Mutations at the interface between a nanobody and a SnoaL-like domain-containing protein

Target, a SnoaL-like domain-containing protein: MELKDIANTLVDACRTQGETELLANHYHPDAVSVEAADYSGMGRETTGVEGIRGKHAWWNDTFEVHGGDVQGPFLHGNDRFAVIFKIECTEKATGERMDMTEVAIYTVADGKIVREEFFGTG

Starting nanobody: EVQLVESGGGVVQPGGSLRLSCAASGFPFSKYPMAWYRQAAGIERELIASILPDGSTKYVDSVKGRFTISRDNSENTMYLQMNSLRAEDTGLYYCARGMGYRFRFRYWGQGTLVTVSS

Predicted structure:
Amino acid sequence: MELKDIANTLVDACRTQGETELLANHYHPDAVSVEAADYSGMGRETTGVEGIRGKHAWWNDTFEVHGGDVQGPFLHGNDRFAVIFKIECTEKATGERMDMTEVAIYTVADGKIVREEFFGTG
Amino acid sequence: EVQLVESGGGVVQPGGSLRLSCAASGFPFSKYPMAWYRQAAGIERELIASILPDGSTKYVDSVKGRFTISRDNSENTMYLQMNSLRAEDTGLYYCARGMGYRFRFRYWGQGTLVTVSS
């Protein structure tokens, strides 16, 4: 799969809530996720698509998403692309409304995402 | 409303022990990562110990073997057992609620002061 095709697939998945299929089909099993800050206290990095899937499950259990925007993809060279996320959500436990902007950079190797790194106002 | 209330700080001699408590309310405690930070005068707050919902822990090197983080999910309480205290452990100790994914900020308590007097 070429870089542009993977990048468009990711953006489309994020717009259509297709992240489950994205992780299953387009992430390397050993992909690394790097958060903008150490939100959990266990470090910024998560190694393995199973760990990334666990982060998505926690997110879906904890937050209700009301809307947002996905800008991109912005291609770089033959192996990376960026996406800008805007997310409007409410934490279910507290009812607290939150808005955020986050930039993600994805690295692709052998037609699969091998790294995602997030940047935000942290 | 998320609330985190630290207690158990005080004055102790070098080599002594203290146990800090953090009482949590306003969220499902058992589902969230929790951590202890400390802040010495004129220095940024530093993460010293963290604990996940599944009980996994992490410590900075300077406290390994001396400090133990734990949680009691039935009491919505996190603890920090501090042994073999040193002068450099003096500071304000904060309880923090983390996040499993996304969002930069943690909820913080007001802190409890630990003074290790030489």
């Amino acid at each position: 799969m070429e870089l542009k095709d993977i990048a468009n697939t990711l953006v489309d998945a994020c717009r259509t809530q297709g992240e489950t299929e994205l992780l299953a089909n387009h992430y390397h099993p050993d992909a690394v996720s790097v958060e903008a800050a150490d939100y959990s206290g266990m470090g910024r990095e998560t190694t393995g698509v199973e760990g990334i899937r666990g982060k998505h499950a926690w997110w879906n259990d904890t937050f209700e998403v009301h809307g947002g925007d996905v800008q991109g993809p912005f291609l770089h060279g033959n192996d990376r692309f960026a996406v800008i996320f805007k997310i409007e959500c409410t934490e279910k436990a507290t009812g607290e409304r939150m808005d955020m902007t986050e930039v993600a950079i994805y690295t692709v190797a052998d037609g699969k995402i091998v790294r995602e790194e997030f940047f935000g106002t942290g | 409303e998320v609330q985190l209330v630290e207690s158990g700080g005080g004055v102790v001699q070098p080599g002594g022990s203290l146990r800090l408590s953090c009482a949590a309310s306003g969220f499902p405690f058992s589902k969230y990562p929790m951590a202890w930070y400390r802040q010495a005068a004129g220095i940024e707050r530093e993460l010293i110990a963290s604990i996940l919902p599944d009980g996994s822990t992490k410590y900075v090197d300077s406290v390994k073997g001396r400090f133990t983080i734990s949680r009691d999910n039935s009491e919505n309480t996190m603890y920090l057992q501090m042994n073999s205290l040193r002068a450099e452990d003096t500071g304000l100790y904060y309880c923090a609620r983390g996040m499993g994914y996304r969002f930069r900020f943690r909820y913080w308590g007001q802190g409890t002061l630990v003074t290790v007097s030489s």

The site on the target includes a largely hydrophobic patch formed by Trp58 and Trp59, on a helix, and Phe63, Met98 and Met100, on strands. Around it lie the acidic Glu35, Glu91, Glu96 and Glu102, and a loop spanning Asp38 to Gly43. The nanobody reaches the patch mainly through CDR3, while CDR1 meets the helix and CDR2 meets the loop. Residues are numbered sequentially along each chain, not by an antibody scheme.

All structures and binding outcomes described here come from computation rather than experiment. Each step mutates the running best, initially the starting nanobody, and is compared with it.

Step 1 puts valine in place of Met99, a CDR3 residue that rests against the target's Trp58 and Phe63 and forms backbone-to-backbone hydrogen bonds with its Tyr39 and Ser40. The variant ranks lower and is set aside. It cannot be placed reliably on the target, but a short, β-branched side chain may lack the reach to span from the loop to the aromatic patch.

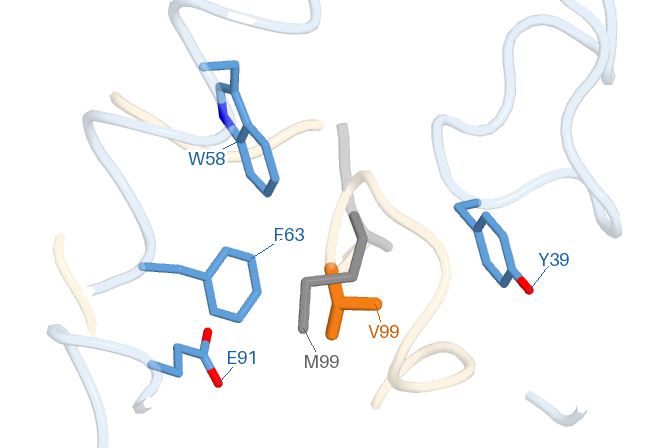
Valine (orange) in place of Met99 (gray), with target residues Tyr39, Trp58, Phe63 and Glu91 in blue. Here and below, any dashes link polar atoms that lie close in one sampled model; the text counts only contacts that most of the models share.

Step 2 tries valine in place of Phe103 in CDR3, whose ring contacts the target's Trp59, Phe63, Cys89, Met98 and Met100. Computed binding goes up sharply, and this variant becomes the running best. Valine keeps all of these partners except Cys89, and the nanobody's Tyr101 gains contact with target Trp58. The pocket probably accommodates a compact hydrophobic group more easily than a phenyl ring, letting CDR3 settle.

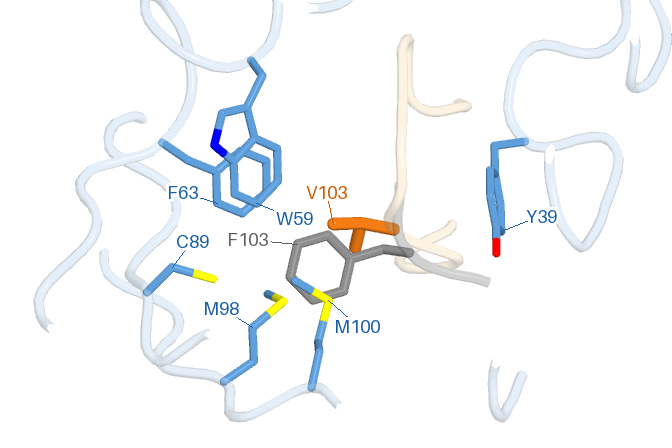
Valine in place of Phe103, among target residues Trp59, Phe63, Cys89, Met98 and Met100.

Step 3 introduces phenylalanine in place of Ser50, a CDR2 residue that lies against target Gly41 and hydrogen-bonds to its backbone. The mutation is predicted to be strongly deleterious, and no dependable model of the complex results. Phenylalanine has no hydroxyl to make that bond, and its ring likely crowds the target loop.

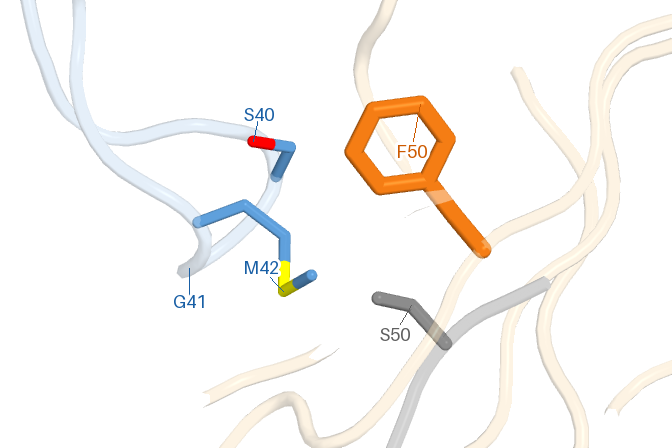
Phenylalanine in place of Ser50, beside target residues Ser40, Gly41 and Met42.

Step 4 has arginine in place of Phe27 in CDR1, which only grazes target Ala93. The variant ranks far lower, and its position on the target is uncertain. So faint a contact does not explain the drop. An aromatic residue here often packs into the antibody domain itself, so a charge may disturb the shape of CDR1.

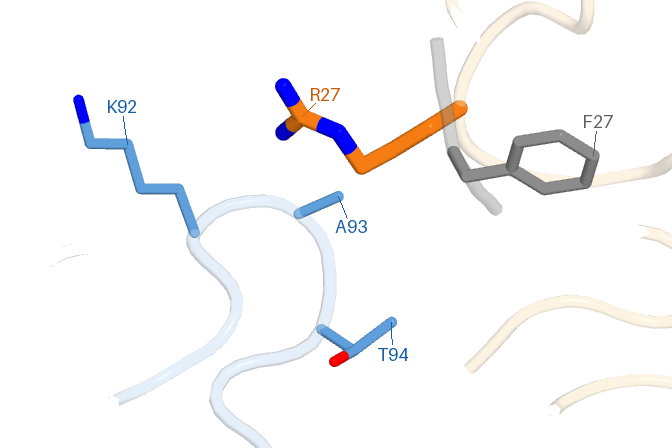
Arginine in place of Phe27, overlaid on the earlier design's pose near target residues Lys92, Ala93 and Thr94.

Step 5 puts asparagine in place of Arg97, which forms a salt bridge from the base of CDR3 to target Glu91. Computed binding goes down steeply. No trustworthy arrangement of the chains emerges, but the likely cause is that a short, uncharged amide cannot replace the ion pair.

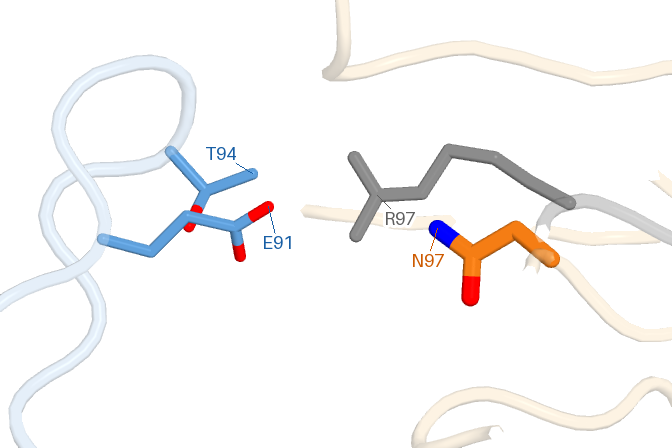
Asparagine in place of Arg97, with target residues Glu91 and Thr94.

Step 6 tests tyrosine in place of Leu52 in CDR2, which leans on target Met42. This is expected to hurt considerably, and the new contacts cannot be assigned with confidence. Leucine and methionine make a natural nonpolar pair, and a longer, rigid ring may not fit the same space.

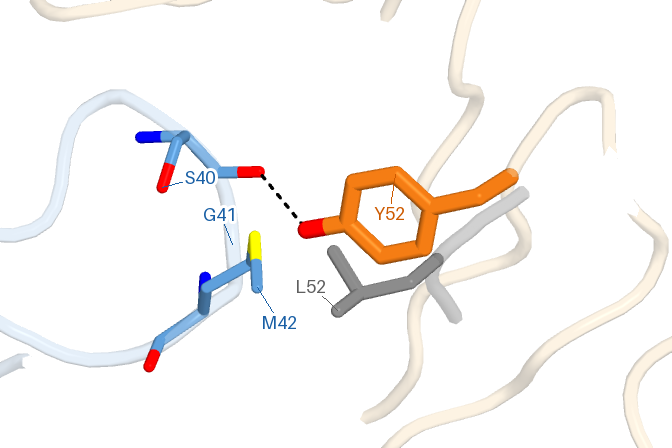
Tyrosine in place of Leu52, next to target residues Ser40, Gly41 and Met42.

Step 7 sets glutamate in place of Lys31, a CDR1 residue that forms a salt bridge with target Asp61 and hydrogen-bonds through its backbone to target Trp58. The variant ranks far lower and has no well-defined placement. Reversing the charge presumably turns attraction to Asp61 into repulsion.

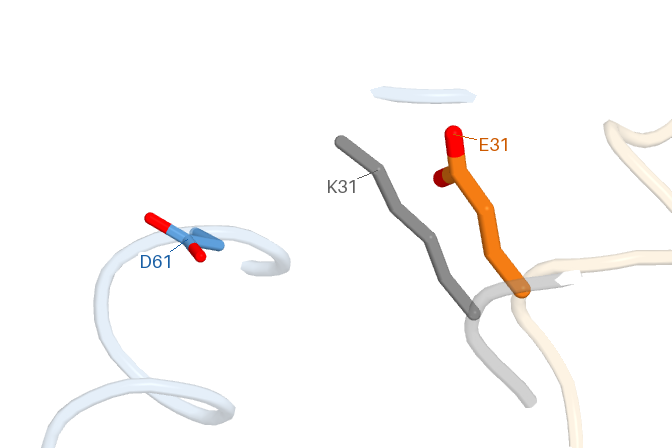
Glutamate in place of Lys31, with target residue Asp61.

Step 8 introduces leucine in place of Gly100 in CDR3, which only brushes the target's Lys55 and Trp58. The mutation is predicted to be beneficial and joins Val103 in the running best. Leucine now lies against Trp58, and the gain plausibly comes from covering indole surface that glycine leaves exposed.

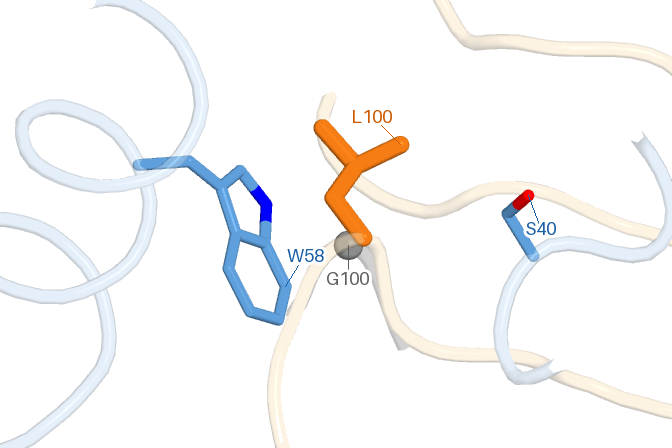
Leucine in place of Gly100, with target residues Ser40 and Trp58.

Step 9 tries leucine in place of Pro28, the CDR1 residue that sits against target Ala93. Computed binding goes down. Leucine finds no consistent partner, and the nanobody's Lys58 loses a hydrogen bond to the backbone of target Met42. Proline's rigid ring may hold CDR1 in a shape that a flexible side chain does not maintain.

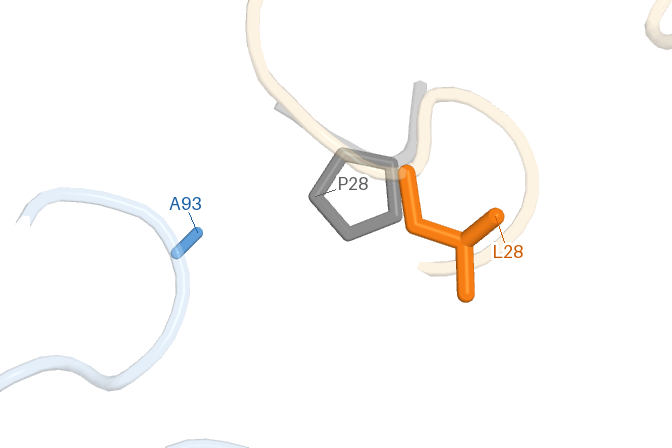
Leucine in place of Pro28, near target residue Ala93.

Step 10 puts tryptophan in place of Arg97, the CDR3 partner of target Glu91. The mutation is predicted to be strongly deleterious, leaving the geometry of the complex unresolved. Together with step 5, this suggests that neither bulk nor a neutral hydrogen-bond donor substitutes for the positive charge.

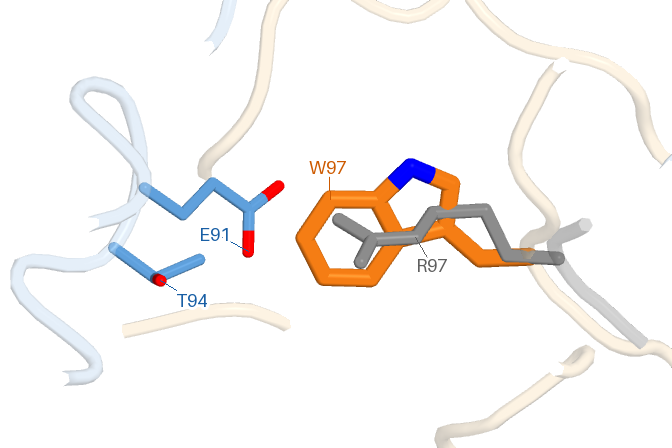
Tryptophan in place of Arg97, with target residues Glu91 and Thr94.

Step 11 has asparagine in place of Arg102, a CDR3 residue that runs along the target's Trp59, Ile87 and Glu102 and forms a salt bridge with that glutamate. The variant ranks far lower. Asparagine still hydrogen-bonds to Glu102; elsewhere, the nanobody's Phe105 gains contact with target Met98 and its Lys58 loses the bond to Met42. A neutral hydrogen bond seems a poor exchange for arginine's charge and long packing surface.

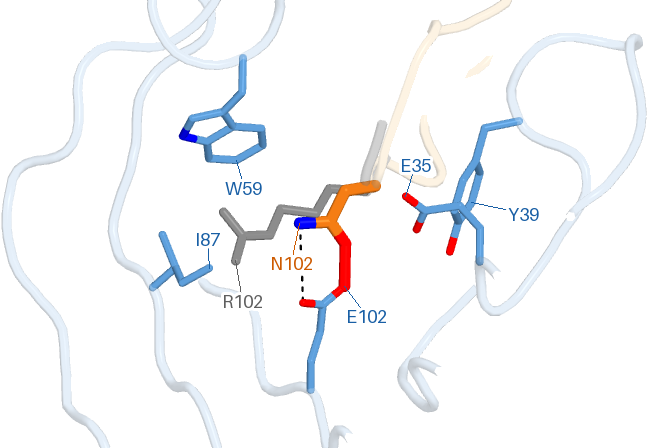
Asparagine in place of Arg102, among target residues Glu35, Tyr39, Trp59, Ile87 and Glu102.

Step 12 tests phenylalanine in place of Met99, which touches the target's Trp58 and Phe63 and pairs with the backbone of its Tyr39 and Ser40. The mutation is predicted to be neutral, so methionine stays. Phenylalanine preserves these interactions. The nanobody's Arg104 adds contact with target Ala37 and a backbone hydrogen bond with Gly122, and its Phe105 reaches target Ser40, while the Lys58 bond is lost. Unlike valine, phenylalanine appears long enough to do methionine's job, although the added contacts bring no net gain.

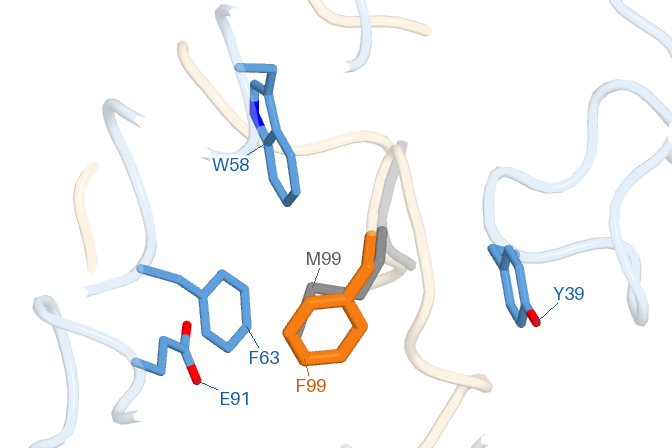
Phenylalanine in place of Met99, with target residues Tyr39, Trp58, Phe63 and Glu91.

Step 13 sets tyrosine in place of Arg102, which pairs with the target's Glu102 and contacts its Trp59 and Ile87. Computed binding goes down sharply. Tyrosine lies against target Lys55, Trp59 and Phe118, and its backbone hydrogen-bonds to Glu35. In CDR1, Lys31 loses its bond to target Trp58, and Tyr32 leaves Trp58 and Thr62. As with asparagine, the missing salt bridge is the likely cost, here compounded by looser CDR1 contact.

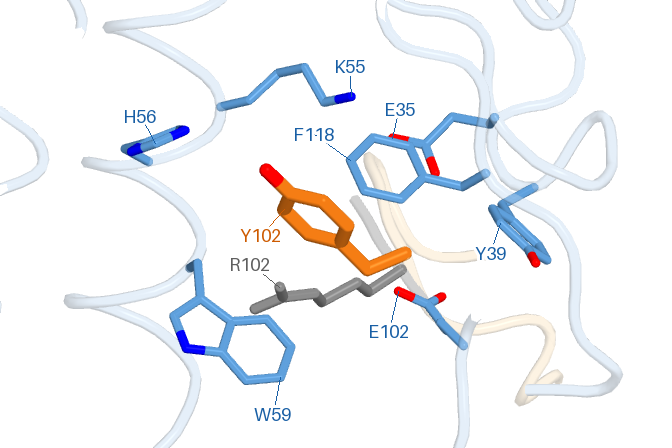
Tyrosine in place of Arg102, among target residues Glu35, Lys55, Trp59, Glu102 and Phe118.

Step 14 introduces leucine in place of Ser50, the CDR2 hydrogen-bond partner of target Gly41. The mutation is expected to hurt. Leucine touches Gly41 and Met42 but cannot make the bond. The nanobody's Lys58, Met99 and Arg102 gain interactions with target Gly41, Glu91 and Glu35, respectively, while its Tyr32, Pro33 and Leu47 come away from Trp58, Ser40 and Gly41. Extra bulk probably shifts the interface, though at a smaller cost than with phenylalanine.

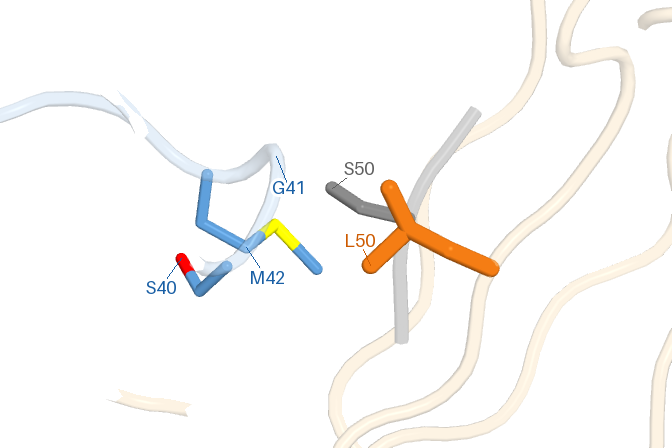
Leucine in place of Ser50, beside target residues Ser40, Gly41 and Met42.

Step 15 again puts asparagine in place of Arg97, the salt-bridge partner of target Glu91, now in a nanobody carrying Leu100. The variant ranks far lower. This time the complex can be modelled, and asparagine makes no lasting contact with the target. The nanobody's Tyr107 gains hydrogen bonds to target Glu91 and Thr94, which apparently cannot make up for the lost ion pair.

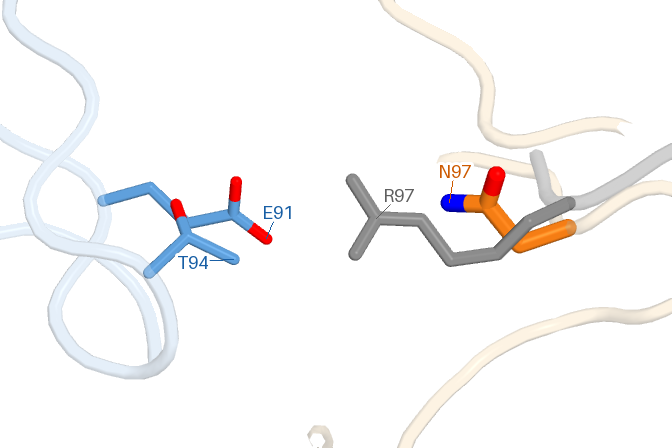
Asparagine in place of Arg97, near target residues Glu91 and Thr94.

Step 16 tries leucine in place of Thr57, a CDR2 residue in marginal contact with target Met42. Computed binding is about unchanged, and threonine is retained. Leucine remains just as peripheral; the nanobody's Arg106 gains a hydrogen bond to the backbone of target Tyr39, and its Lys58 loses the bond to Met42. This position likely lies too far out for added hydrophobic surface to matter.

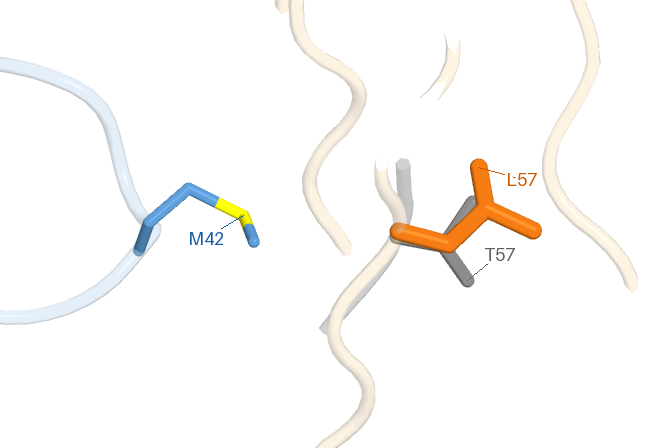
Leucine in place of Thr57, with target residue Met42.

Step 17 has leucine in place of Gly98 in CDR3, which only skims target Tyr39. The variant ranks higher and becomes the running best. Leucine rests against target Ser40, while the neighbouring nanobody residue Met99 loses contact with target Phe63. Filling space beside the target loop, and perhaps stiffening CDR3, seems to outweigh that loss.

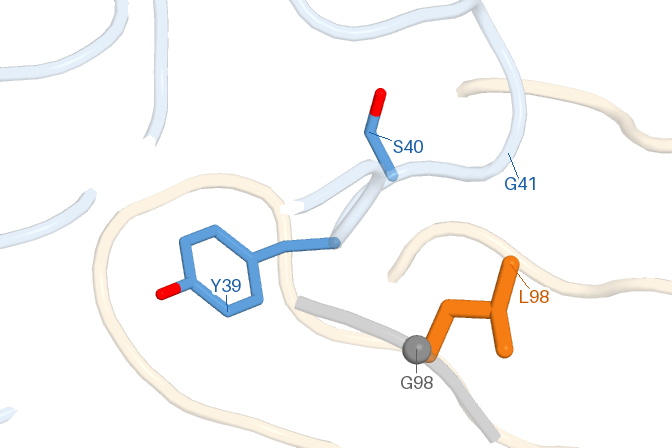
Leucine in place of Gly98, with target residues Tyr39, Ser40 and Gly41.

The best design overall carries leucine in place of Gly98, leucine in place of Gly100 and valine in place of Phe103. It ranks far higher than the starting nanobody, and its interface is predicted with confidence.

Final nanobody: EVQLVESGGGVVQPGGSLRLSCAASGFPFSKYPMAWYRQAAGIERELIASILPDGSTKYVDSVKGRFTISRDNSENTMYLQMNSLRAEDTGLYYCARLMLYRVRFRYWGQGTLVTVSS

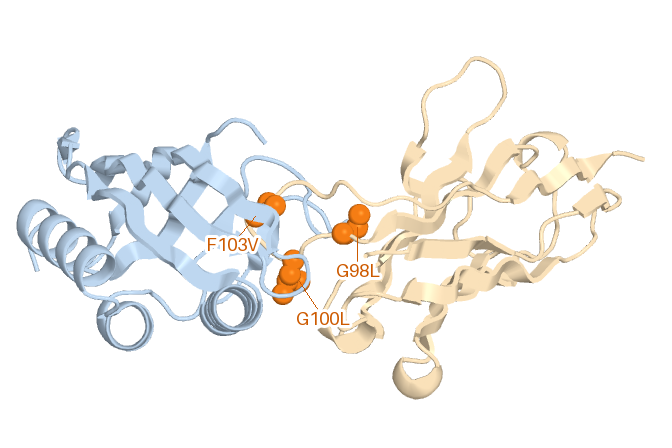
The whole final complex, with the target in pale blue, the nanobody in pale orange and the side chains that differ from the start as orange spheres.

Against this target, the predictions favor a CDR3 that combines well-sized hydrophobic side chains with positive charges. On the nanobody, that means leucine at 98 against target Ser40, leucine at 100 against target Trp58, and valine rather than phenylalanine at 103, in the pocket lined by the target's Trp59, Phe63, Met98 and Met100. Position 99 pairs with the backbone of the target loop and suits methionine or phenylalanine better than valine. Arginine is strongly favored at 97 and 102, opposite the target's Glu91 and Glu102. The nanobody's Tyr32 and Tyr101 also lie against the helix, although no step tests them.

Outside CDR3, the predictions favor keeping the small, hydrogen-bonding Ser50 and the aliphatic Leu52 against the target loop, along with Phe27, Pro28 and Lys31 in CDR1, although the final model retains Lys31's backbone hydrogen bond without its salt bridge. Position 57 accepts threonine or leucine. The changes to avoid, because they are expected to weaken binding, are bulk at 50, an aromatic ring at 52, a charge at 27, leucine at 28, an acid at 31 and an uncharged residue at 97 or 102.